# Interface mutations in a minibinder against a pyrroline-5-carboxylate reductase family protein

The target is a pyrroline-5-carboxylate reductase family protein from Enterobacteriaceae, and the sequence used here may represent a single domain. Its binding site is a largely hydrophobic surface made of a β-strand and the helices on either side.

Target sequence: MEKKSGFIGCGNMGKAILGGLIASGQVQPGQIWVYTPSPDKVAALHDQYGINAAQSAQEVAQVADIIFGAVKPGVMVKVLSDVAS

Starting minibinder, 67 residues: SEEELEKLPKYIIMLYEENGKEVIRVFVRKEDKELDKVAKLAIKLFKKNFPGEVIPFGKVFDLLNNQ

Predicted structure:
């Protein structure tokens, strides 16, 4: 199984890493899930890169082996706690 | 519990701003000597794009305990 990657939040830093991973050829767009609170931003990333649009942060954390969190640590802890329970 | 940890991602890479500076911090579920190549690439990409800090690796268990 190849690694699935996820982004929870995708601001300036997230986009730079997302684009670079895809450009490197080491991660295919179909192996990436992205969730942001802004549906327009997720849709734009889907249209641009072909990544999977997640419906929640928990979806990303459940699917992906490697996740990138562009959120405050407390928010990430909450997401992870929900998934672990 | 160990079963709860198994439900979590193997790598959690935090990207945030602290004191106006971009920060990347990597949390691993298991300590290893060889970081996943995707995680290594992500750090490299961060360093290329931002003047921010790479904080020493932590464990996912410690993150969940607000460490």
């Amino acid at each position: 199984m190849e690694k699935k990657s996820g982004f929870i939040g995708c601001g300036n830093m997230g986009k730079a890493i997302l684009g670079g991973l895809i450009a490197s050829g080491q991660v295919q767009p179909g192996q990436i899930w992205v969730y942001t609170p802004s549906p327009d931003k997720v849709a734009a990333l889907h249209d641009q890169y072909g990544i999977n649009a997640a419906q929640s942060a928990q979806e990303v954390a459940q699917v992906a082996d490697i996740i990138f969190g562009a959120v405050k640590p407390g928010v990430m802890v909450k997401v992870l706690s929900d998934v672990a329970s | 519990s160990e079963e709860e940890l198994e439900k979590l991602p193997k790598y959690i890479i935090m990207l945030y701003e602290e004191n106006g500076k971009e920060v990347i911090r990597v949390f691993v579920r298991k300590e290893d000597k060889e970081l996943d190549k995707v995680a290594k690439l992500a750090i490299k990409l961060f360093k290329k794009n931002f003047p921010g800090e790479v904080i020493p690796f932590g464990k996912v268990f410690d993150l969940l305990n607000n460490q």

In the starting model, the binder's first strand pairs with target Asp65 to Gly69 through backbone hydrogen bonds. Its second helix lies against the target helix bearing Met13 to Leu21, while its first and third helices meet the target helix bearing Met76 to Ala84.

All structures and mutational effects are computed, with none measured by experiment. Each candidate is made from, and compared with, the incumbent, meaning the best design so far.

## Lys37 to Met

Mutating Lys37 to Met, in the binder's second helix, is predicted to leave the stability of the complex essentially unchanged. Lysine only grazes target Gln26, whereas methionine rests against it, and binder Met14 loses contact with target Val71. The added nonpolar contact with a polar loop residue appears to offer little, and Lys37 stays.

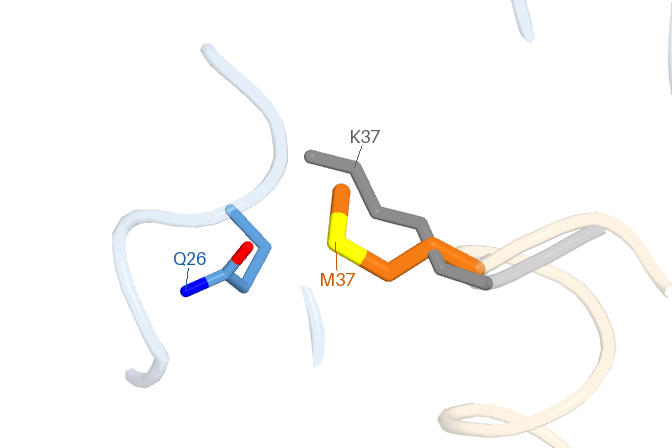
Lys37 to Met beside target Gln26, with the old side chain in gray, the new one in orange and the target in blue. Throughout, dashed lines are the polar contacts of just the one model drawn; the text follows the consensus of the predictions, so the two can differ.

## Leu45 to Ile

Exchanging Leu45 for Ile, further along the same helix, has no appreciable predicted effect on stability. Both isomers lie against target Ile17, Gly20 and Leu21, which suggests that this patch tolerates either branching pattern. The starting design remains the incumbent.

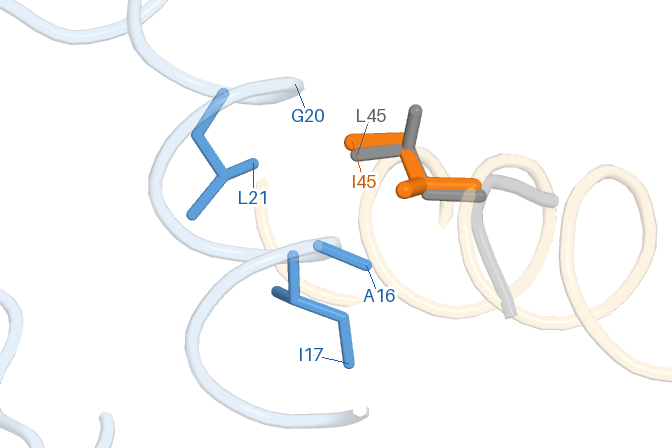
Leu45 to Ile, with target Ala16, Ile17, Gly20 and Leu21.

## Leu45 to Trp

Leu45 to Trp is predicted to stabilize the complex strongly. Tryptophan gives up leucine's contacts with target Ile17 and Leu21, but stays against Gly20 and forms a hydrogen bond to its backbone. Glycine leaves the helix backbone exposed, which may suit a flat indole ring with an NH donor.

Other contacts shift and may contribute: binder Asp32 replaces Asp36 in the salt bridge to target Lys3, and binder Ile13 reaches target Ile66. This candidate becomes the incumbent.

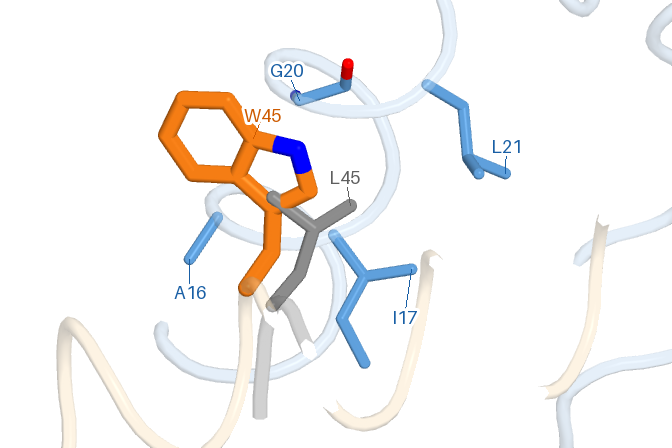
Leu45 to Trp, with target Ala16, Ile17, Gly20 and Leu21.

## Pro9 to Phe

Replacing Pro9 with Phe, in the loop before the binder's first strand, is predicted to destabilize the complex markedly. Proline contacts target Ala61 and Ile67. Phenylalanine keeps Ile67 but turns to target Leu80 and Val83, which binder Leu8 then loses. The ring seems to displace its neighbour, and the loop may also miss proline's rigidity.

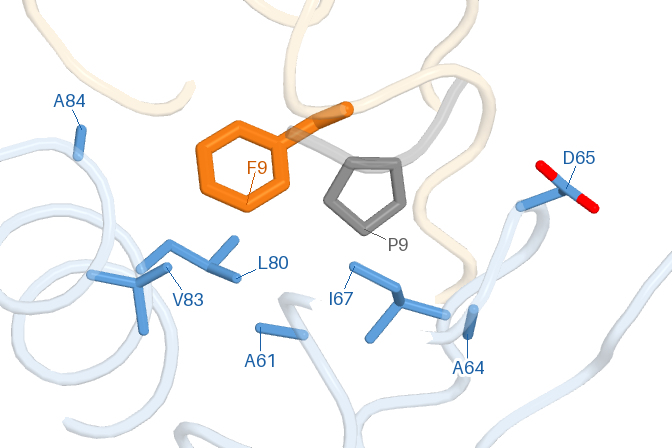
Pro9 to Phe among target residues including Ala61, Ile67, Leu80 and Val83.

## Ile12 to Pro

A large destabilization is predicted for Ile12 to Pro, within the binder's first strand. Isoleucine sits against target Ile67, Met76 and Leu80, but the proline candidate cannot be placed reliably on the target, so its contacts are unknown. Proline lacks a backbone NH and fits β-strands poorly, so it probably distorts the pairing segment.

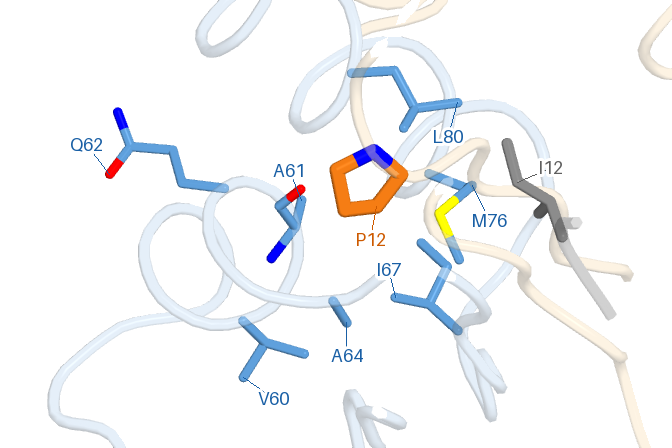
Ile12 to Pro, superposed on the earlier design's pose, near target Ile67, Met76 and Leu80.

## Leu63 to Phe

In the binder's third helix, Leu63 to Phe is predicted to stabilize the complex. Leucine reaches only target Val77, whereas phenylalanine spans Pro73, Met76, Val77 and Leu80. Fuller coverage of this hydrophobic patch plausibly outweighs the contacts lost between binder Ile12 and target Met76, and between binder Met14 and target Val71. The new incumbent carries Trp45 and Phe63.

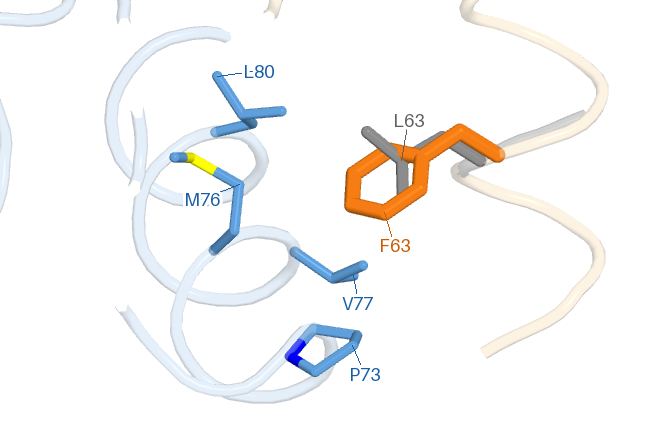
Leu63 to Phe, with target Pro73, Met76, Val77 and Leu80.

## Ile24 to Leu

Ile24 to Leu, in the binder's second strand, is predicted to destabilize the complex severely. Either residue merely brushes target Ile17, and contacts elsewhere are both gained and lost, so the interface offers no clear explanation. The β-branched isoleucine may support the binder's own sheet.

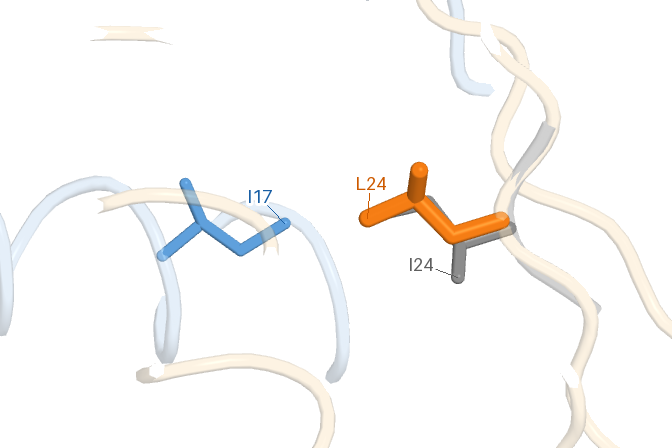
Ile24 to Leu beside target Ile17.

## Trp45 to Ile

Changing Trp45 to Ile is predicted to destabilize the complex. Isoleucine touches target Ile17 and Gly20, but its side chain cannot form the hydrogen bond to the Gly20 backbone. In this background, the bond or the broad ring apparently counts for more than the aliphatic contact, and Trp45 is retained.

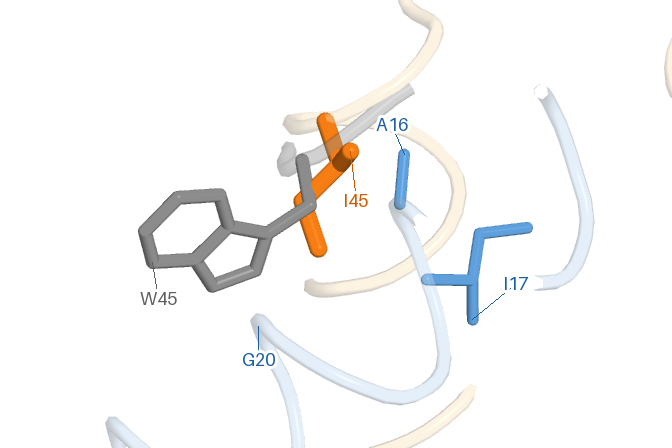
Trp45 to Ile, with target Ala16, Ile17 and Gly20.

## Val38 to Asn

With Val38 mutated to Asn in the binder's second helix, the complex is predicted to be greatly destabilized. Valine nestles among target Met1, Leu21, Val27 and Ile66, while asparagine only skims Lys3 and Gln26. Its amide is costly to remove from water and is probably a poor match for this nonpolar pocket.

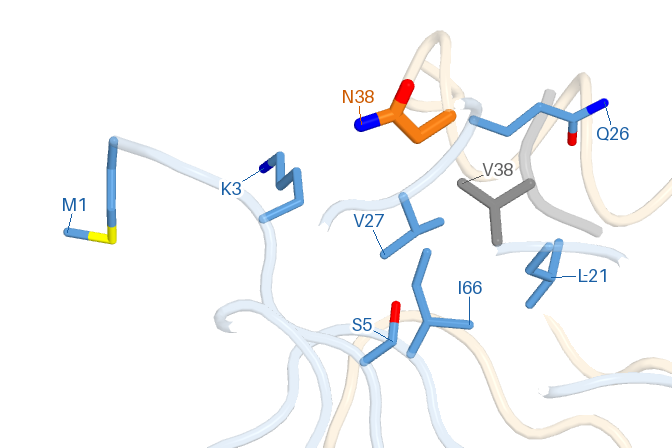
Val38 to Asn among target residues including Met1, Leu21, Val27 and Ile66.

## Met14 to Gln

The first-strand mutation Met14 to Gln is predicted to destabilize the complex substantially. Methionine lies against target Met76, whereas glutamine makes only glancing contact with Gly69, Val71 and Pro73. Because the side chains are similar in length, the loss of hydrophobic character is a likely cause.

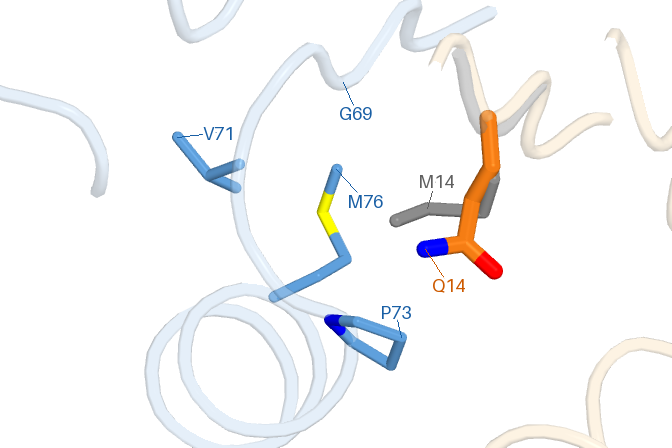
Met14 to Gln, with target Gly69, Val71, Pro73 and Met76.

## Leu15 to His

At the next strand position, Leu15 to His is predicted to destabilize the complex. Histidine preserves the backbone hydrogen bond to target Gly69 and the contact with Met13, but loses Ile17 and Ala70. Since strand pairing survives, the penalty probably comes from placing a polar ring on a nonpolar surface.

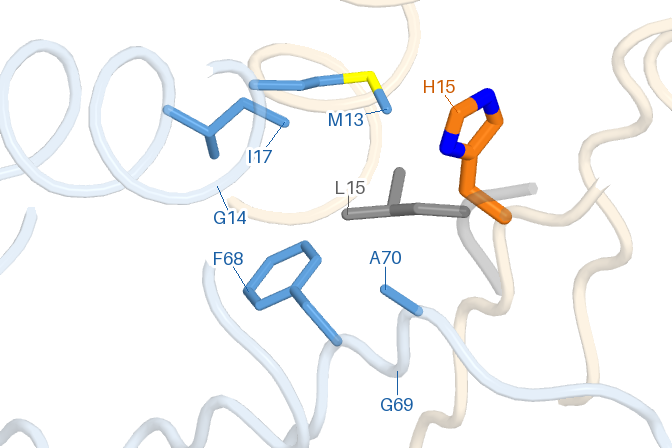
Leu15 to His near target Met13, Ile17, Gly69 and Ala70.

## Phe50 to Leu

Phe50 to Leu, in the loop after the binder's second helix, is predicted to destabilize the complex strongly. Phenylalanine covers target Asn12, Met13 and Ala16, while leucine scarcely reaches Met13. The hydrogen bond from binder Trp45 to target Gly20 also disappears, suggesting that the phenyl ring helps seat this end of the helix.

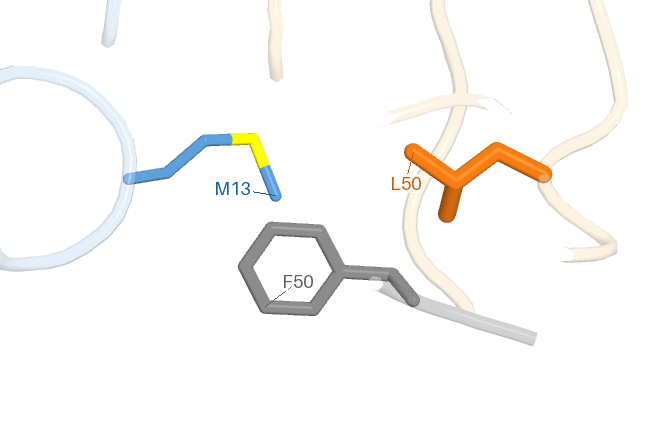
Phe50 to Leu beside target Met13, with the earlier binder superposed on the new pose.

## Phe50 to Tyr

Destabilization of the complex is predicted when Phe50 becomes Tyr. Tyrosine keeps the contacts with target Asn12 and Met13 and hydrogen-bonds to their backbone, but it leaves Ala16. The new bonds may not repay the lost packing and the cost of desolvating the hydroxyl. Phe50 stays.

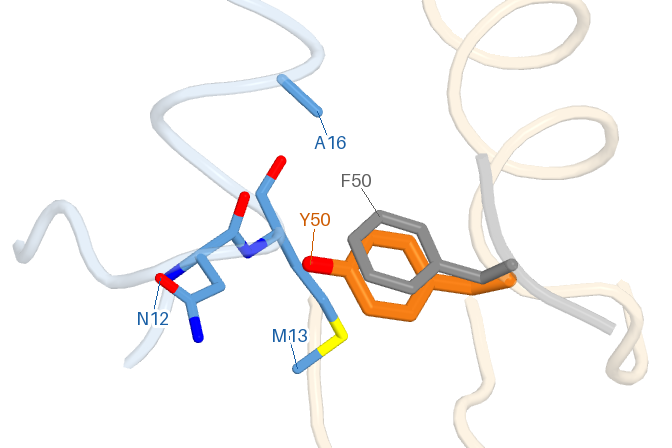
Phe50 to Tyr, with target Asn12, Met13 and Ala16.

## Val38 to Ile

Mutating Val38 to Ile is predicted to stabilize the complex. Isoleucine retains target Leu21, Val27 and Ile66 and loses Met1, while binder Pro9 shifts from target Ala61 to Ala64 and Leu80. Position 38 gains no new partner, so the extra methylene may simply fill the same pocket more snugly. Ile38 joins Trp45 and Phe63 in the incumbent.

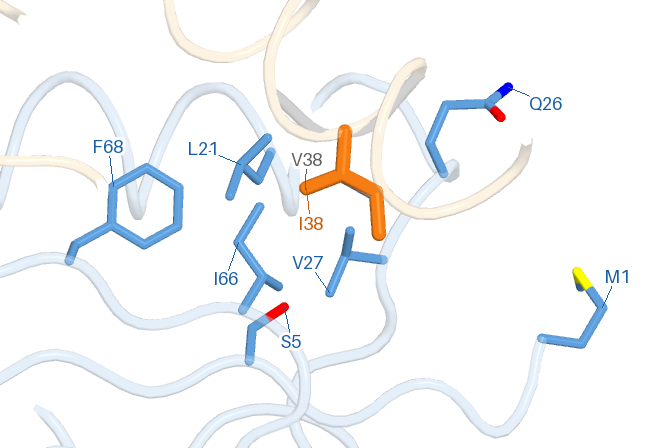
Val38 to Ile among target residues including Met1, Leu21, Val27 and Ile66.

## Trp45 to Ile in the Ile38 background

With Ile38 present, Trp45 to Ile is predicted to leave stability about the same. The hydrogen bond to target Gly20 is again lost, but isoleucine now contacts Leu21 as well as Ile17 and Gly20. That contact may compensate, although isoleucine has the same partners in the starting background, where it only matches leucine. Tryptophan's advantage therefore seems to depend on its surroundings. The incumbent keeps Trp45.

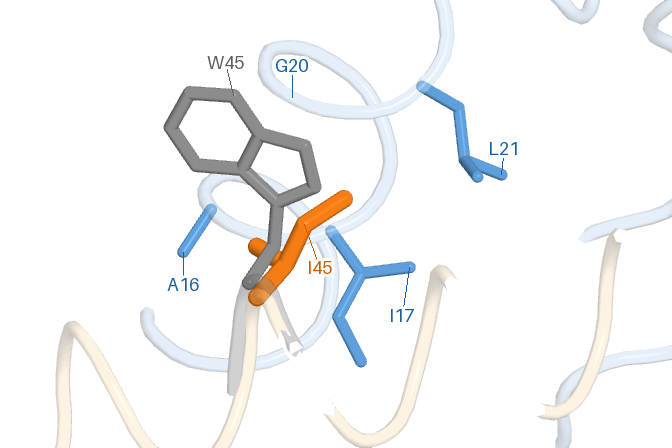
Trp45 to Ile, with target Ala16, Ile17, Gly20 and Leu21.

## Leu64 to Gln

Leu64 to Gln, in the binder's third helix, is predicted to destabilize the complex severely. Leucine rests on target Leu80, whereas glutamine finds no consistent partner. Neighbouring binder Phe63 also loses target Pro73 and Met76, so Leu64 probably helps hold this helix against the hydrophobic patch.

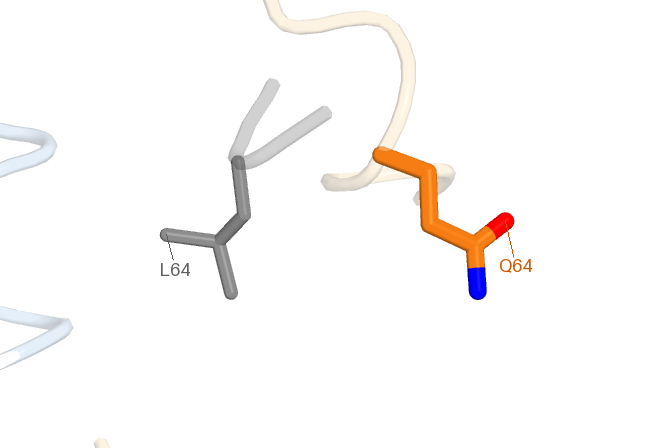
Leu64 to Gln, with the earlier binder superposed on the new pose and no target residue drawn.

## Asn49 to Trp

At the end of the binder's second helix, Asn49 to Trp is predicted to destabilize the complex. Both residues contact only target Ala16, so the contacts leave the result unexplained. The much larger ring may remain mostly exposed to solvent.

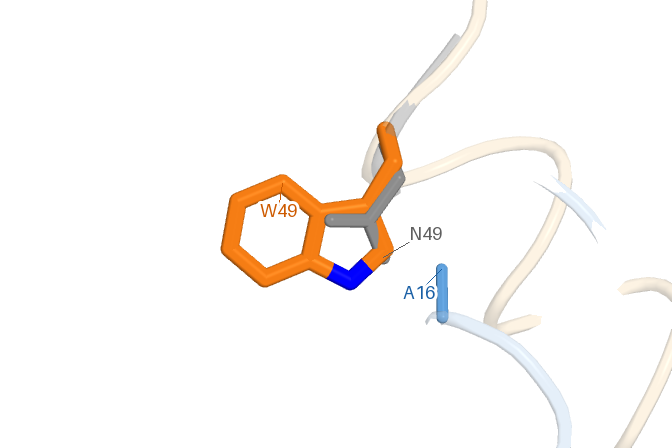
Asn49 to Trp beside target Ala16.

## Phe50 to Tyr in the Ile38 background

Made on the current incumbent, Phe50 to Tyr is again predicted to destabilize the complex. Tyrosine touches target Met13 and hydrogen-bonds to its backbone, but gives up Asn12 and Ala16, and binder Trp45 loses its bond to target Gly20. Every replacement tried for Phe50 forfeits target Ala16, which suggests that the placement of the plain phenyl ring matters.

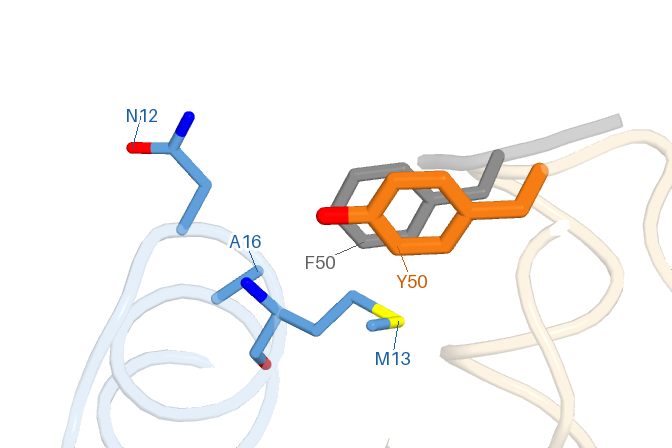
Phe50 to Tyr, with target Asn12, Met13 and Ala16.

## Tyr11 to Arg

Replacing Tyr11 with Arg, at the start of the binder's first strand, is predicted to destabilize the complex. The backbone hydrogen bonds to target Asp65 and Ile67 persist, as does the contact with Ile66, so lost contacts do not explain the outcome. One possibility is that added positive charge is unfavorable where binder Lys10 already lies close to target Lys3.

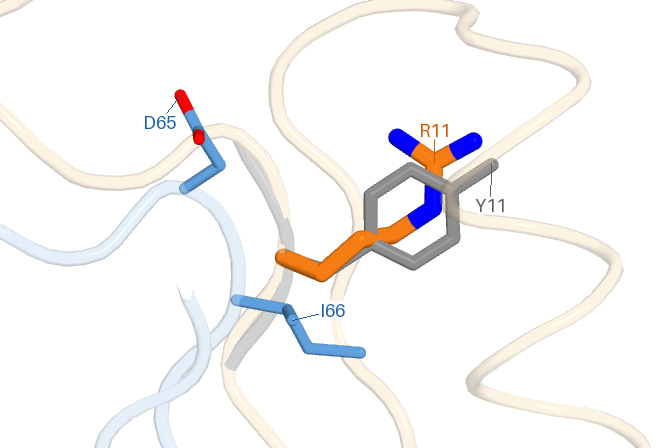
Tyr11 to Arg, with target Asp65 and Ile66.

## The design with Val38 to Ile, Leu45 to Trp and Leu63 to Phe

The best design overall carries these three mutations. Together they are predicted to stabilize the complex strongly relative to the start, and the interface is modelled with confidence.

Final sequence: SEEELEKLPKYIIMLYEENGKEVIRVFVRKEDKELDKIAKLAIKWFKKNFPGEVIPFGKVFDFLNNQ

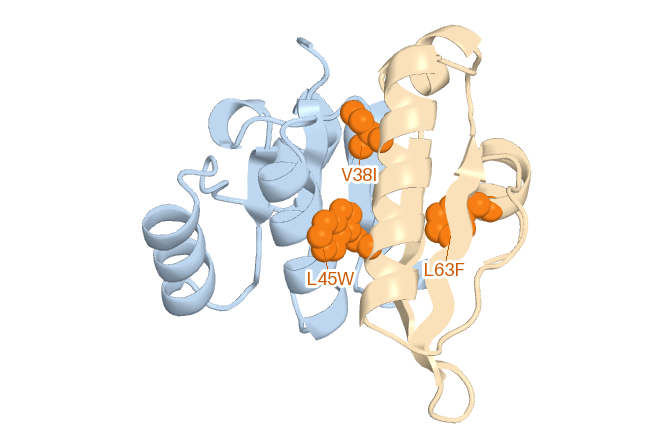
The final complex, with the target in pale blue, the binder in pale orange and binder Ile38, Trp45 and Phe63 as orange spheres.

## What the predictions favor at this site

The predictions favor an intact binder strand, positions 11 to 15, paired with target Asp65 to Gly69. Tyr11 and the nonpolar Ile12, Met14 and Leu15 suit this strand, with Pro9 leading into it and Ile24 in the binder's second strand.

On one flank, position 38 favors an aliphatic side chain, Ile over Val, against target Leu21, Val27 and Ile66. Position 45 favors Trp over target Gly20, although Ile does about as well once Ile38 is present. Position 50 favors Phe against target Asn12, Met13 and Ala16. On the other flank, aromatic Phe63 and aliphatic Leu64 cover the target's hydrophobic surface from Pro73 to Leu80.

The predictions disfavor proline within the pairing strand, arginine at binder position 11, and polar replacements at 14, 15, 38 and 64. They also disfavor added bulk that displaces a neighbour or reaches no new surface, as at binder positions 9 and 49, and a hydroxyl that gains hydrogen bonds at the expense of ring packing, as at 50.